# Mutating a minibinder against a bacterial RecO-domain protein

The target was a bacterial DNA replication/recombination mediator RecO N-terminal domain-containing protein.

Target sequence: MAHVVHTTHALVLGSADVQDADRLFWLLTEDLGLLFASAKSVREETSKLRYALQDLSQPRVSLVRGRGLWRLTGAEENGAEKLNLDASKVFGRIAALIRRVMPTDEDNPEVFAVVINARKALAQTEANIQTIERTTVARVLYQLGYLSCTREYRGIVDSLDYSEEVLEGGDALGQKLIHDINAGLAESQL

Starting minibinder sequence: MSEEEEEEEEARKLWRRLVRAAEVIGKRIKEDKDPIALKRVEKFLERIKKHFNFDKSEVRILQAELKMILAFSDDFDNVEEIFEYLENN

In silico complex, binder last:
């Protein structure tokens, strides 16, 4: 059977060994949404794939769709930004949110873009990482339909921009933003 | 029975246990009103029922997939017990 190879940017949300041969990866992909893909254990390919596919890495992956299963056939490192400890903890919580709230098998390049741009912002600043986190959570919930973009949120929740101006706007919303995030999470039944 | 036929029979047994486990888990999630987890389990069930000739390695991958779907569910503390019971019976 001829197989279509899908190549897409991805974020590794997690992985687990599957018996002695395979490893299963939970991927947020730009083009295919949230999916699981297995990689067969081959000596050299496994070594290259393992390095590129560490948790929270951002590889470019090659996937083949089989009978109800994705198989991961390649992965290349994509030079994702390095994060300090505090920023890494924030990014880890963003990934945990994605694991908890996103539907499987639906593409959502907007959520992918929010998360990738959040990582870039976390790499560029030592300040305002909590505002970046709250803004990112709000943007994810907005893209998934659990948070509305009211007038005061325009340019903040419906944006990919993490400039100082946008972050200052998000900070100014303060407890209102936290309240609206918590309401959106409750509506999603988290 | 040939070795191939024995392997296919074992794979079908594992697949049936996986389907039953996913059904039990889905009912539990529905009672707990977790619609994201429920949708994931329902989509998983639909997918695996469409194809019931998975080999053993494929069923093991699907088991791992279901476990990862549920790793962050509030109902997770009961899921491993269900899998272990069904794997042993």
């Amino acid at each position: 059977m001829a197989h279509v190879v899908h190549t897409t940017h991805a974020l590794v949300l997690g992985s687990a060994d599957v018996q002695d041969a395979d490893r299963l990866f939970w991927l947020l992909t730009e083009d295919l949404g949230l999916l699981f893909a297995s990689a067969k254990s081959v000596r050299e390919e496994t070594s290259k794939l393992r390095y590129a596919l560490q948790d929270l890495s951002q590889p470019r992956v090659s996937l083949v769709r089989g009978r109800g299963l994705w198989r991961l056939t390649g992965a290349e490192e994509n030079g994702a930004e390095k994060l300090n400890l505090d920023a890494s903890k924030v990014f880890g919580r963003i990934a945990a949110l994605i694991r908890r709230v996103m539907p499987t098998d639906e593409d959502n390049p907007e959520v992918f873009a929010v998360v990738i741009n959040a990582r870039k912002a976390l790499a560029q600043t030592e300040a305002n990482i909590q505002t970046i986190e709250r803004t990112t959570v709000a943007r994810v919930l907005y893209q998934l339909g659990y948070l509305s973009c009211t007038r005061e949120y325009r340019g903040i929740v419906d944006s990919l921009d993490y400039s100082e101006e946008v972050l200052e706007g998000g900070d100014a919303l303060g407890q209102k933003l936290i309240h609206d995030i918590n309401a959106g999470l409750a509506e999603s039944q988290l | 029975m040939s070795e191939e036929e024995e392997e296919e029979e074992e794979a079908r047994k594992l697949w049936r246990r996986l389907v039953r486990a996913a059904e039990v888990i889905g009912k539990r999630i529905k009672e707990d009103k977790d619609p994201i987890a429920l949708k994931r389990v329902e989509k998983f069930l639909e997918r695996i029922k469409k194809h019931f000739n998975f080999d053993k390695s494929e069923v093991r991958i699907l088991q791992a997939e279901l476990k990862m779907i549920l790793a962050f569910s509030d109902d997770f503390d009961n899921v491993e017990e269900i899998f272990e019971y069904l794997e042993n019976n």

Every structure and binding outcome here came from computation, not experiment.

## 1. K33G/D34N

Binder loop residues K33 and D34 both grazed target Q189. The predicted binding outcome for K33G/D34N, compared with the starting design, was a gain, making this design the incumbent, the base for further mutation. G33 made no lasting contact, while N34 brushed target R100, Q189 and L190. A salt bridge from binder K39 to target E106 disappeared. The contacts did not explain the gain, though glycine may have eased the turn.

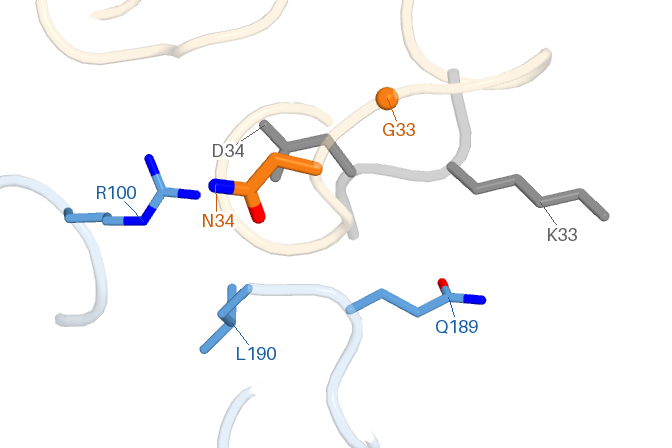
K33G/D34N near target R100, Q189 and L190, with old side chains gray, new ones orange and target residues blue. Each close-up shows one of several predicted models, with close polar atoms joined by dashes; some don't hold up in repeat predictions, and the text doesn't count them.

## 2. H51N/R60W/E65A

Binder loop residue H51 rested on target R67; in helix 3, R60 skimmed target V18 and Q19, and E65 lay against target F36. H51N/R60W/E65A gave a far worse predicted binder and was discarded. No reliable binding arrangement emerged, so the damage could not be traced to any one mutation.

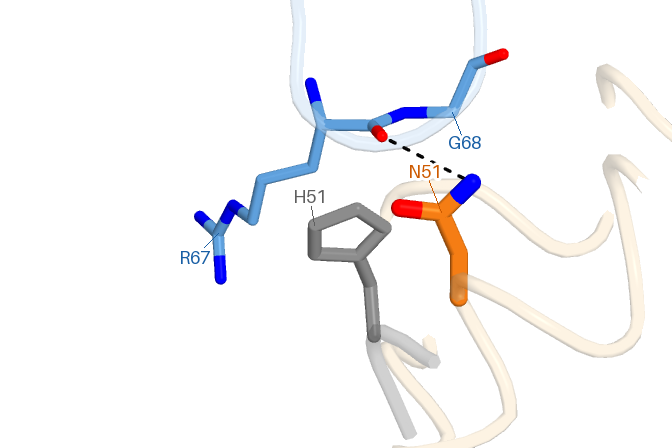
H51N beside target R67 and G68.

## 3. I36V/R47V/F72A

In binder helix 2, I36 touched target V101, and R47 lay against target G68, hydrogen-bonding to its backbone. In helix 3, F72 contacted target W26 and R99. I36V/R47V/F72A improved predicted affinity, and this design became the incumbent. All three smaller side chains kept those partners, although V47 could not keep the hydrogen bond. Less bulk may have let the helices settle more comfortably, but the credit could not be divided.

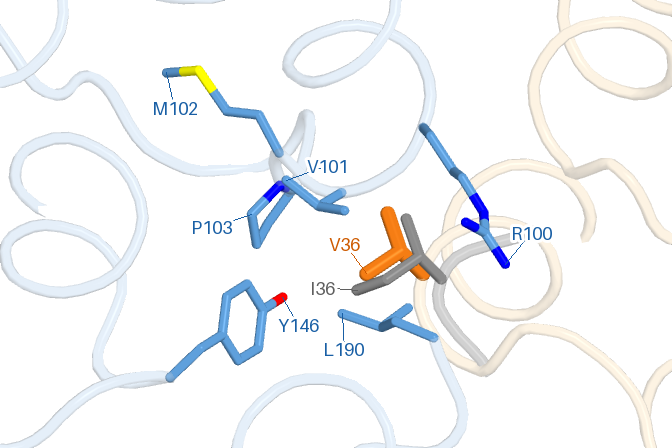
I36V among target R100, V101, M102, P103, Y146 and L190.

## 4. E65L/M68I

Binder E65 met target F36, while its helix 3 neighbor M68 spread across target strand residues S15, A16, L24, W26 and F36. Against the incumbent, the computed outcome for E65L/M68I was a large loss. The binder could not be placed with confidence. Branched isoleucine may have fitted poorly where flexible methionine had reached, though E65L could also have been responsible.

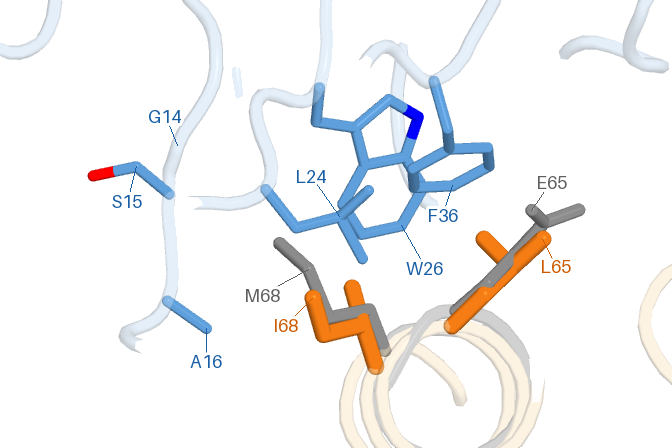
E65L/M68I facing target S15, A16, L24, W26 and F36.

## 5. G33A/E65W/I69M

Binder loop residue G33 grazed target Q189, and E65 and I69 in helix 3 both leaned on target F36. G33A/E65W/I69M made a worse predicted binder. W65 reached target F36 and L69, but M69 only brushed target W26 and F36. The incumbent's hydrogen bond from N34 to the target R100 backbone was also lost. The bulky indole may have made its contacts at its neighbors' expense.

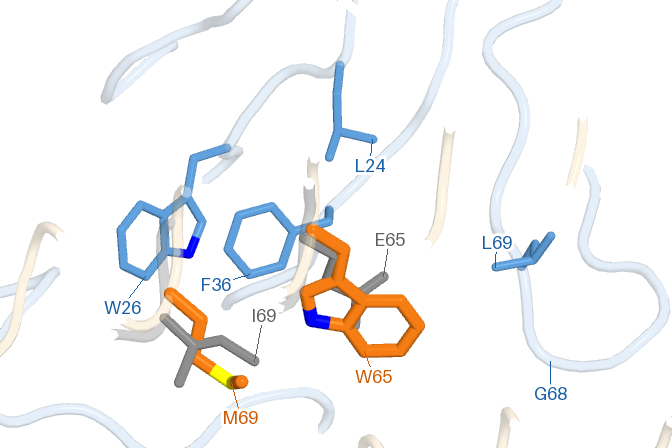
E65W/I69M near target W26, F36 and L69.

## 6. R40K/H51D

R40, in binder helix 2, lay against target W26 and T104 and hydrogen-bonded to the backbones of target R99 and M102. Binder H51 touched target R67. R40K/H51D weakened modelled affinity. K40 bonded to the target backbone at R99 and R100 but lost arginine's packing, and D51 had no stable partner. Lysine probably could not replace a flat guanidinium group that both packed and donated hydrogen bonds, although H51D confounded the comparison.

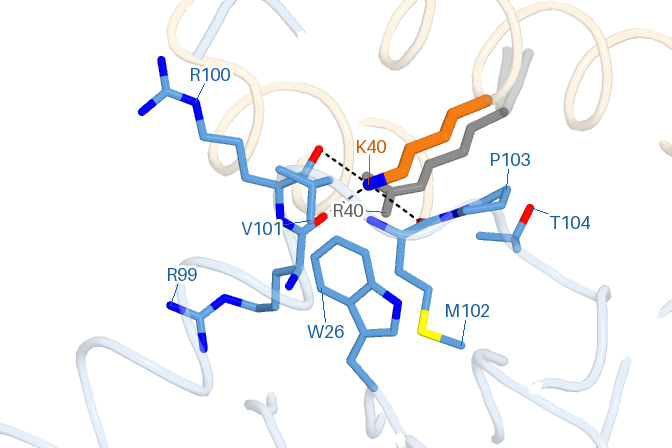
R40K beside target W26 and the stretch from R99 to T104.

## 7. R40V/S57A/E65H

Binder R40 held the target backbone at R99 and M102; in helix 3, S57 had no regular partner and E65 touched target F36. The predicted result for R40V/S57A/E65H, relative to the incumbent, was a heavy loss. The modelled complex was too uncertain to yield contacts. Valine's side chain cannot donate hydrogen bonds, which offered one plausible cause.

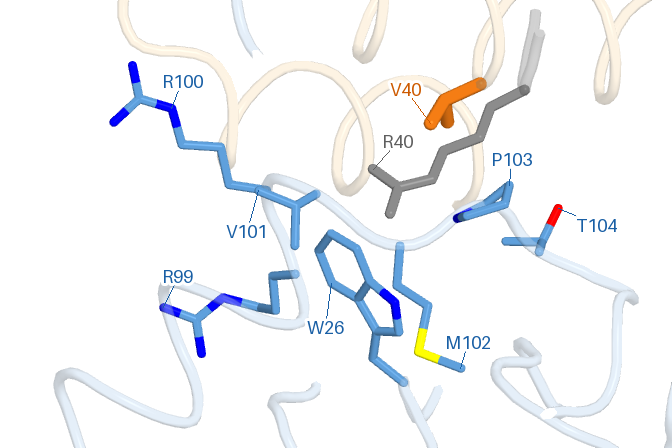
R40V with target W26, R99, M102 and T104.

## 8. R40P/R60M

Binder R40 bridged target W26 and the R99–T104 segment, whereas binder R60 only skimmed target V18 and Q19. R40P/R60M yielded a much poorer binder in the prediction. The binder sat differently, with M60 against target V18 and P40 making no consistent contact. Proline removed arginine's hydrogen bonds and may also have distorted helix 2.

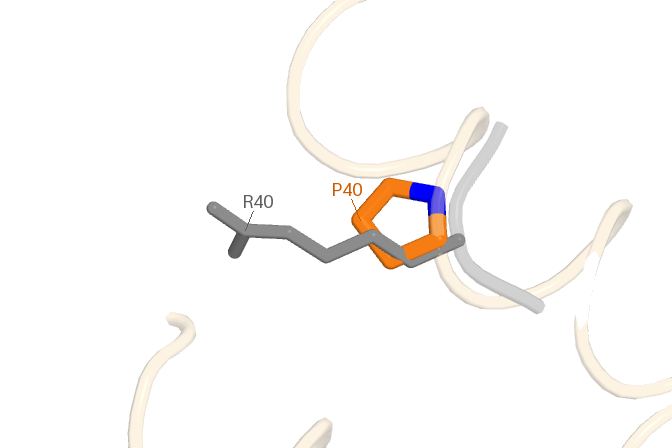
R40P, with the old binder overlaid on the new pose and no target residue near enough to draw.

## 9. E58Y/S73G

In binder helix 3, E58 formed a salt bridge with target R67 and touched target L69, while S73 grazed target R100. E58Y/S73G sharply weakened predicted affinity. Y58 contacted both of glutamate's partners and bonded to the R67 backbone, but binder N53 lost its own bond to that target residue. G73 had no lasting contact. Losing the charge pair probably mattered, and glycine may have frayed the helix end.

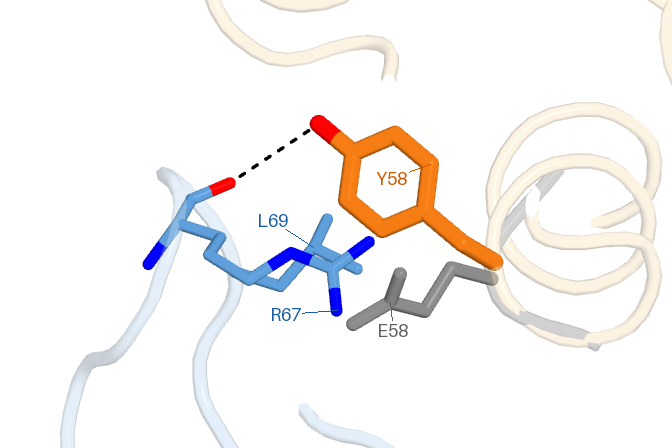
E58Y beside target R67 and L69.

## 10. V47S/A64F/E65I

Binder V47 rested on target G68; in helix 3, A64 brushed target V18 and L24, and E65 met target F36. Set against the incumbent, V47S/A64F/E65I was a large computed loss. F64 engaged target V18 and I65 engaged target L24 and F36, but S47 scarcely reached target G68, and binder R40 came off target W26. The added hydrophobic bulk may have displaced more useful contacts.

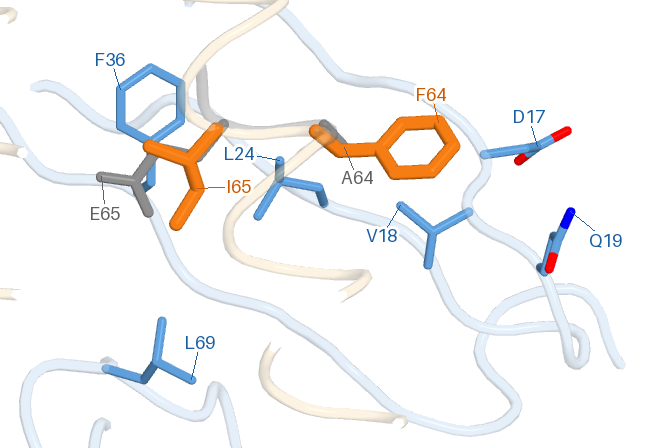
A64F/E65I near target V18, Q19, L24 and F36.

## 11. V47L/D74E

V47 in binder helix 2 touched target G68, and binder loop residue D74 lightly met target R100. V47L/D74E produced essentially no change in predicted binding, so the incumbent stayed. L47 and E74 kept the same contacts, as suited such conservative mutations. A new hydrogen bond from the binder S73 backbone to target R100 may have offset the one lost from binder N34.

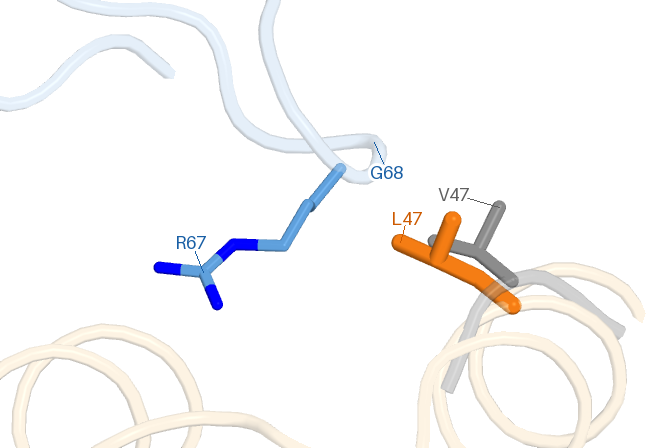
V47L beside target R67 and G68.

## 12. F54L/D74E

In the binder's loops, F54 lay on target L69 and D74 grazed target R100. F54L/D74E left expected affinity about where it was, and neither mutation was kept. L54 merely brushed target R67, while E74 this time formed a salt bridge with target R100. The two effects may have cancelled, or both may have been minor.

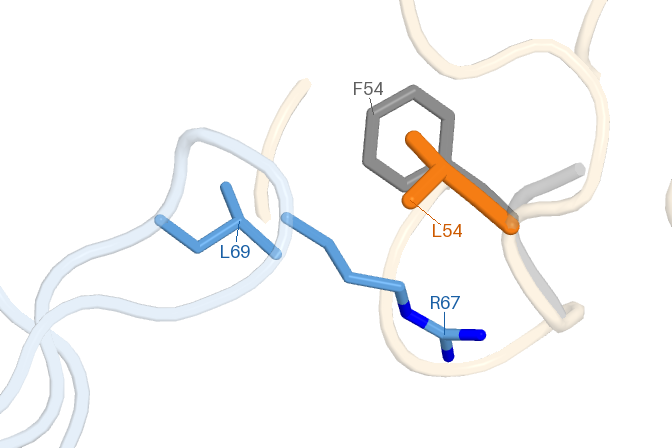
F54L near target R67 and L69.

## 13. R40S/A72V

Binder R40 and A72 converged from different helices on target W26 and R99, with R40 also reaching target M102 and T104. The modelled outcome for R40S/A72V, compared with the incumbent, was a steep loss. S40 bonded to the target T104 backbone, and V72 contacted target R99 and R100. Neither retained W26, and serine was probably too short to span arginine's site.

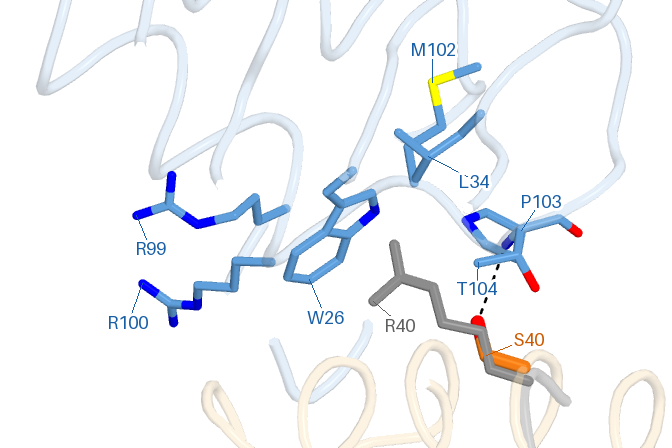
R40S with target W26, R99, M102 and T104.

## 14. N34Q/S57A

Binder loop residue N34 hydrogen-bonded to the target R100 backbone, while binder S57 had no stable contact. N34Q/S57A gave a weaker predicted binder. Q34 instead made a backbone-to-backbone bond with target L190, and A57 remained unengaged. Glutamine's extra methylene may have carried its amide out of position, although an indirect effect of S57A could not be excluded.

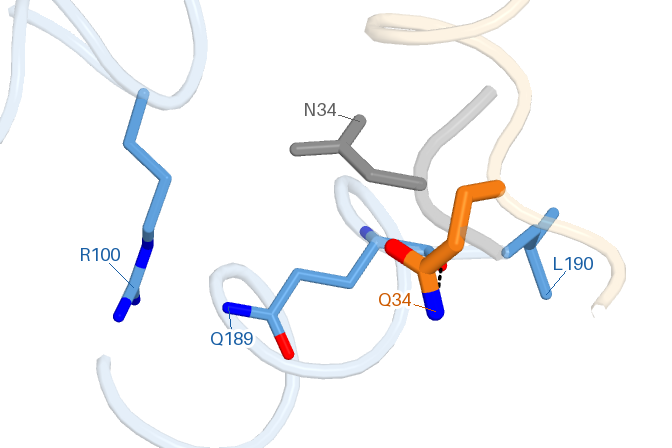
N34Q near target R100, Q189 and L190.

## 15. F54D/I69V/A72R

Three nonpolar binder residues changed: F54 on target L69, I69 on target F36, and A72 on target W26 and R99. F54D/I69V/A72R greatly reduced computed affinity. No dependable placement of the binder was found. Plausibly, aspartate suited a leucine partner poorly, and arginine brought unwelcome positive charge toward target R99 and R100.

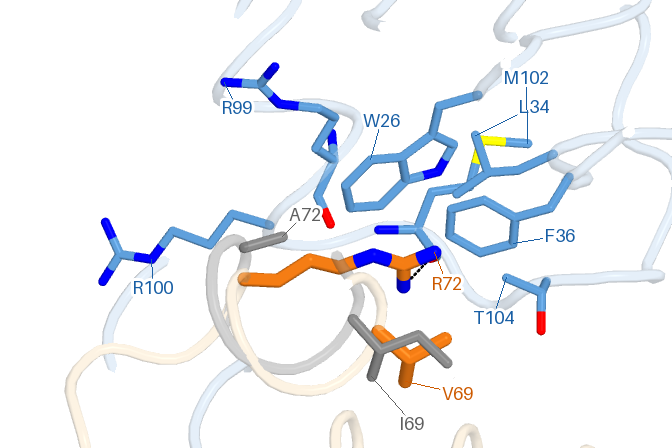
I69V/A72R facing target W26, F36, R99 and R100.

## 16. R40F/M68L

Binder R40 bonded to the target backbone at R99 and M102, and binder M68 covered the target strands around L24, W26 and F36. Relative to the incumbent, the predicted outcome for R40F/M68L was a major loss. L68 kept methionine's partners, while F40 lay against target W26, L34 and T104 without hydrogen bonds. This suggested, without proving it, that packing alone was insufficient at position 40.

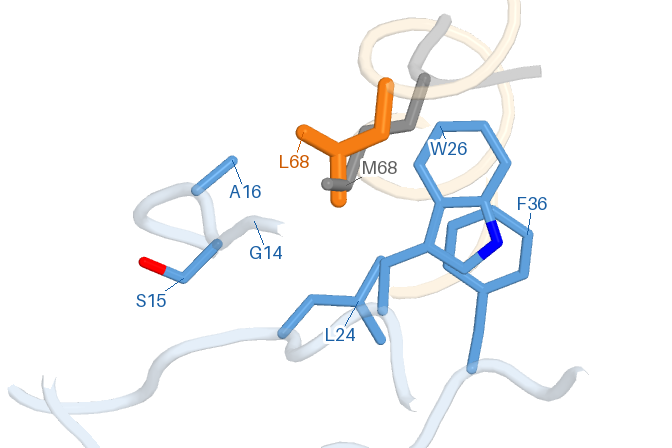
M68L over target S15, A16, L24, W26 and F36.

## 17. E65K/I69K

E65 and I69, a turn apart in binder helix 3, shared target F36. E65K/I69K made a far worse binder by prediction. Both lysines still touched F36, and K69 reached target T104, but binder N34, P35 and V36 lost contacts with target R100, Q189 and V101, respectively. Placing two positive charges over a nonpolar patch may have shifted the binder.

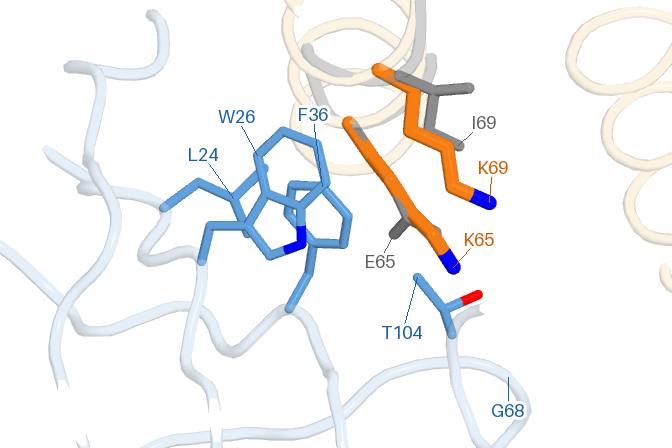
E65K/I69K near target L24, W26, F36 and T104.

## 18. R40E/F54W

Binder R40 donated hydrogen bonds to target R99 and M102, and binder F54 rested on target L69. R40E/F54W severely weakened predicted affinity. E40 bonded to target T104 instead, and W54 covered target R67 and L69. A carboxylate cannot donate to backbone carbonyls, and the new contacts apparently did not compensate.

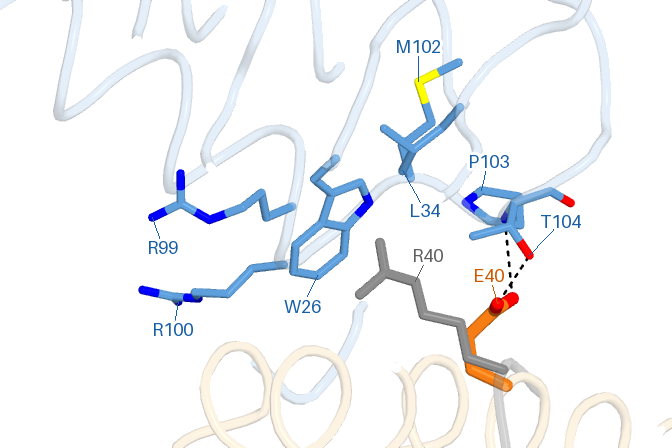
R40E beside target W26, R99, M102 and T104.

## The final design and the target's preferences

Design 3, carrying K33G/D34N/I36V/R47V/F72A, was the best overall. It was predicted to bind far better than the starting design, with a confidently modelled interface.

Final sequence: MSEEEEEEEEARKLWRRLVRAAEVIGKRIKEDGNPVALKRVEKFLEVIKKHFNFDKSEVRILQAELKMILAASDDFDNVEEIFEYLENN

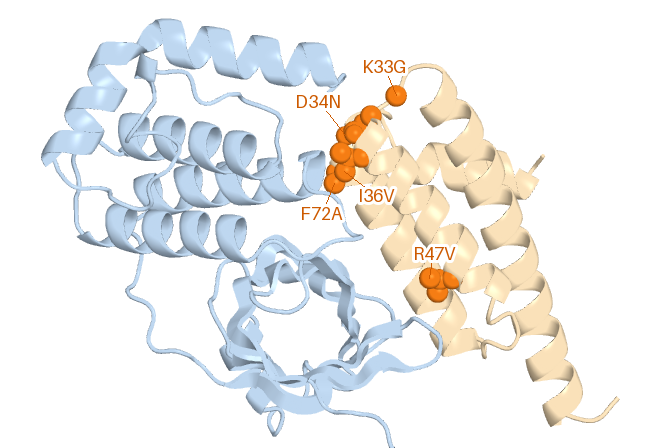
The final complex, with the target pale blue, the binder pale orange and the mutated side chains as orange spheres.

Because mutations always came in groups, preferences at single positions remained inferences. The predictions most consistently favored arginine at binder position 40, packing against target W26 while hydrogen-bonding to the R99 and M102 backbones. Every design that replaced it fared worse, and the lysine design lost least.

On helix 3, they favored flexible, nonpolar M68 across the target strands, with binder E65 and I69 against target F36. Every design replacing E65 also lost, although its contacts did not explain a need for glutamate. At the target's R67–L69 segment, the favored design paired acidic E58 with the arginine and set binder F54 and L62 against the leucine. Compact residues suited other binder positions: G33, hydrogen-bonding N34, V36, V47 and A72. Leucine at 47 or 54 and glutamate at 74 were tolerated.

The predictions disfavored designs that gave up R40 or E58, placed positive charge at 65, 69 or 72, or added large aromatic side chains along helix 3.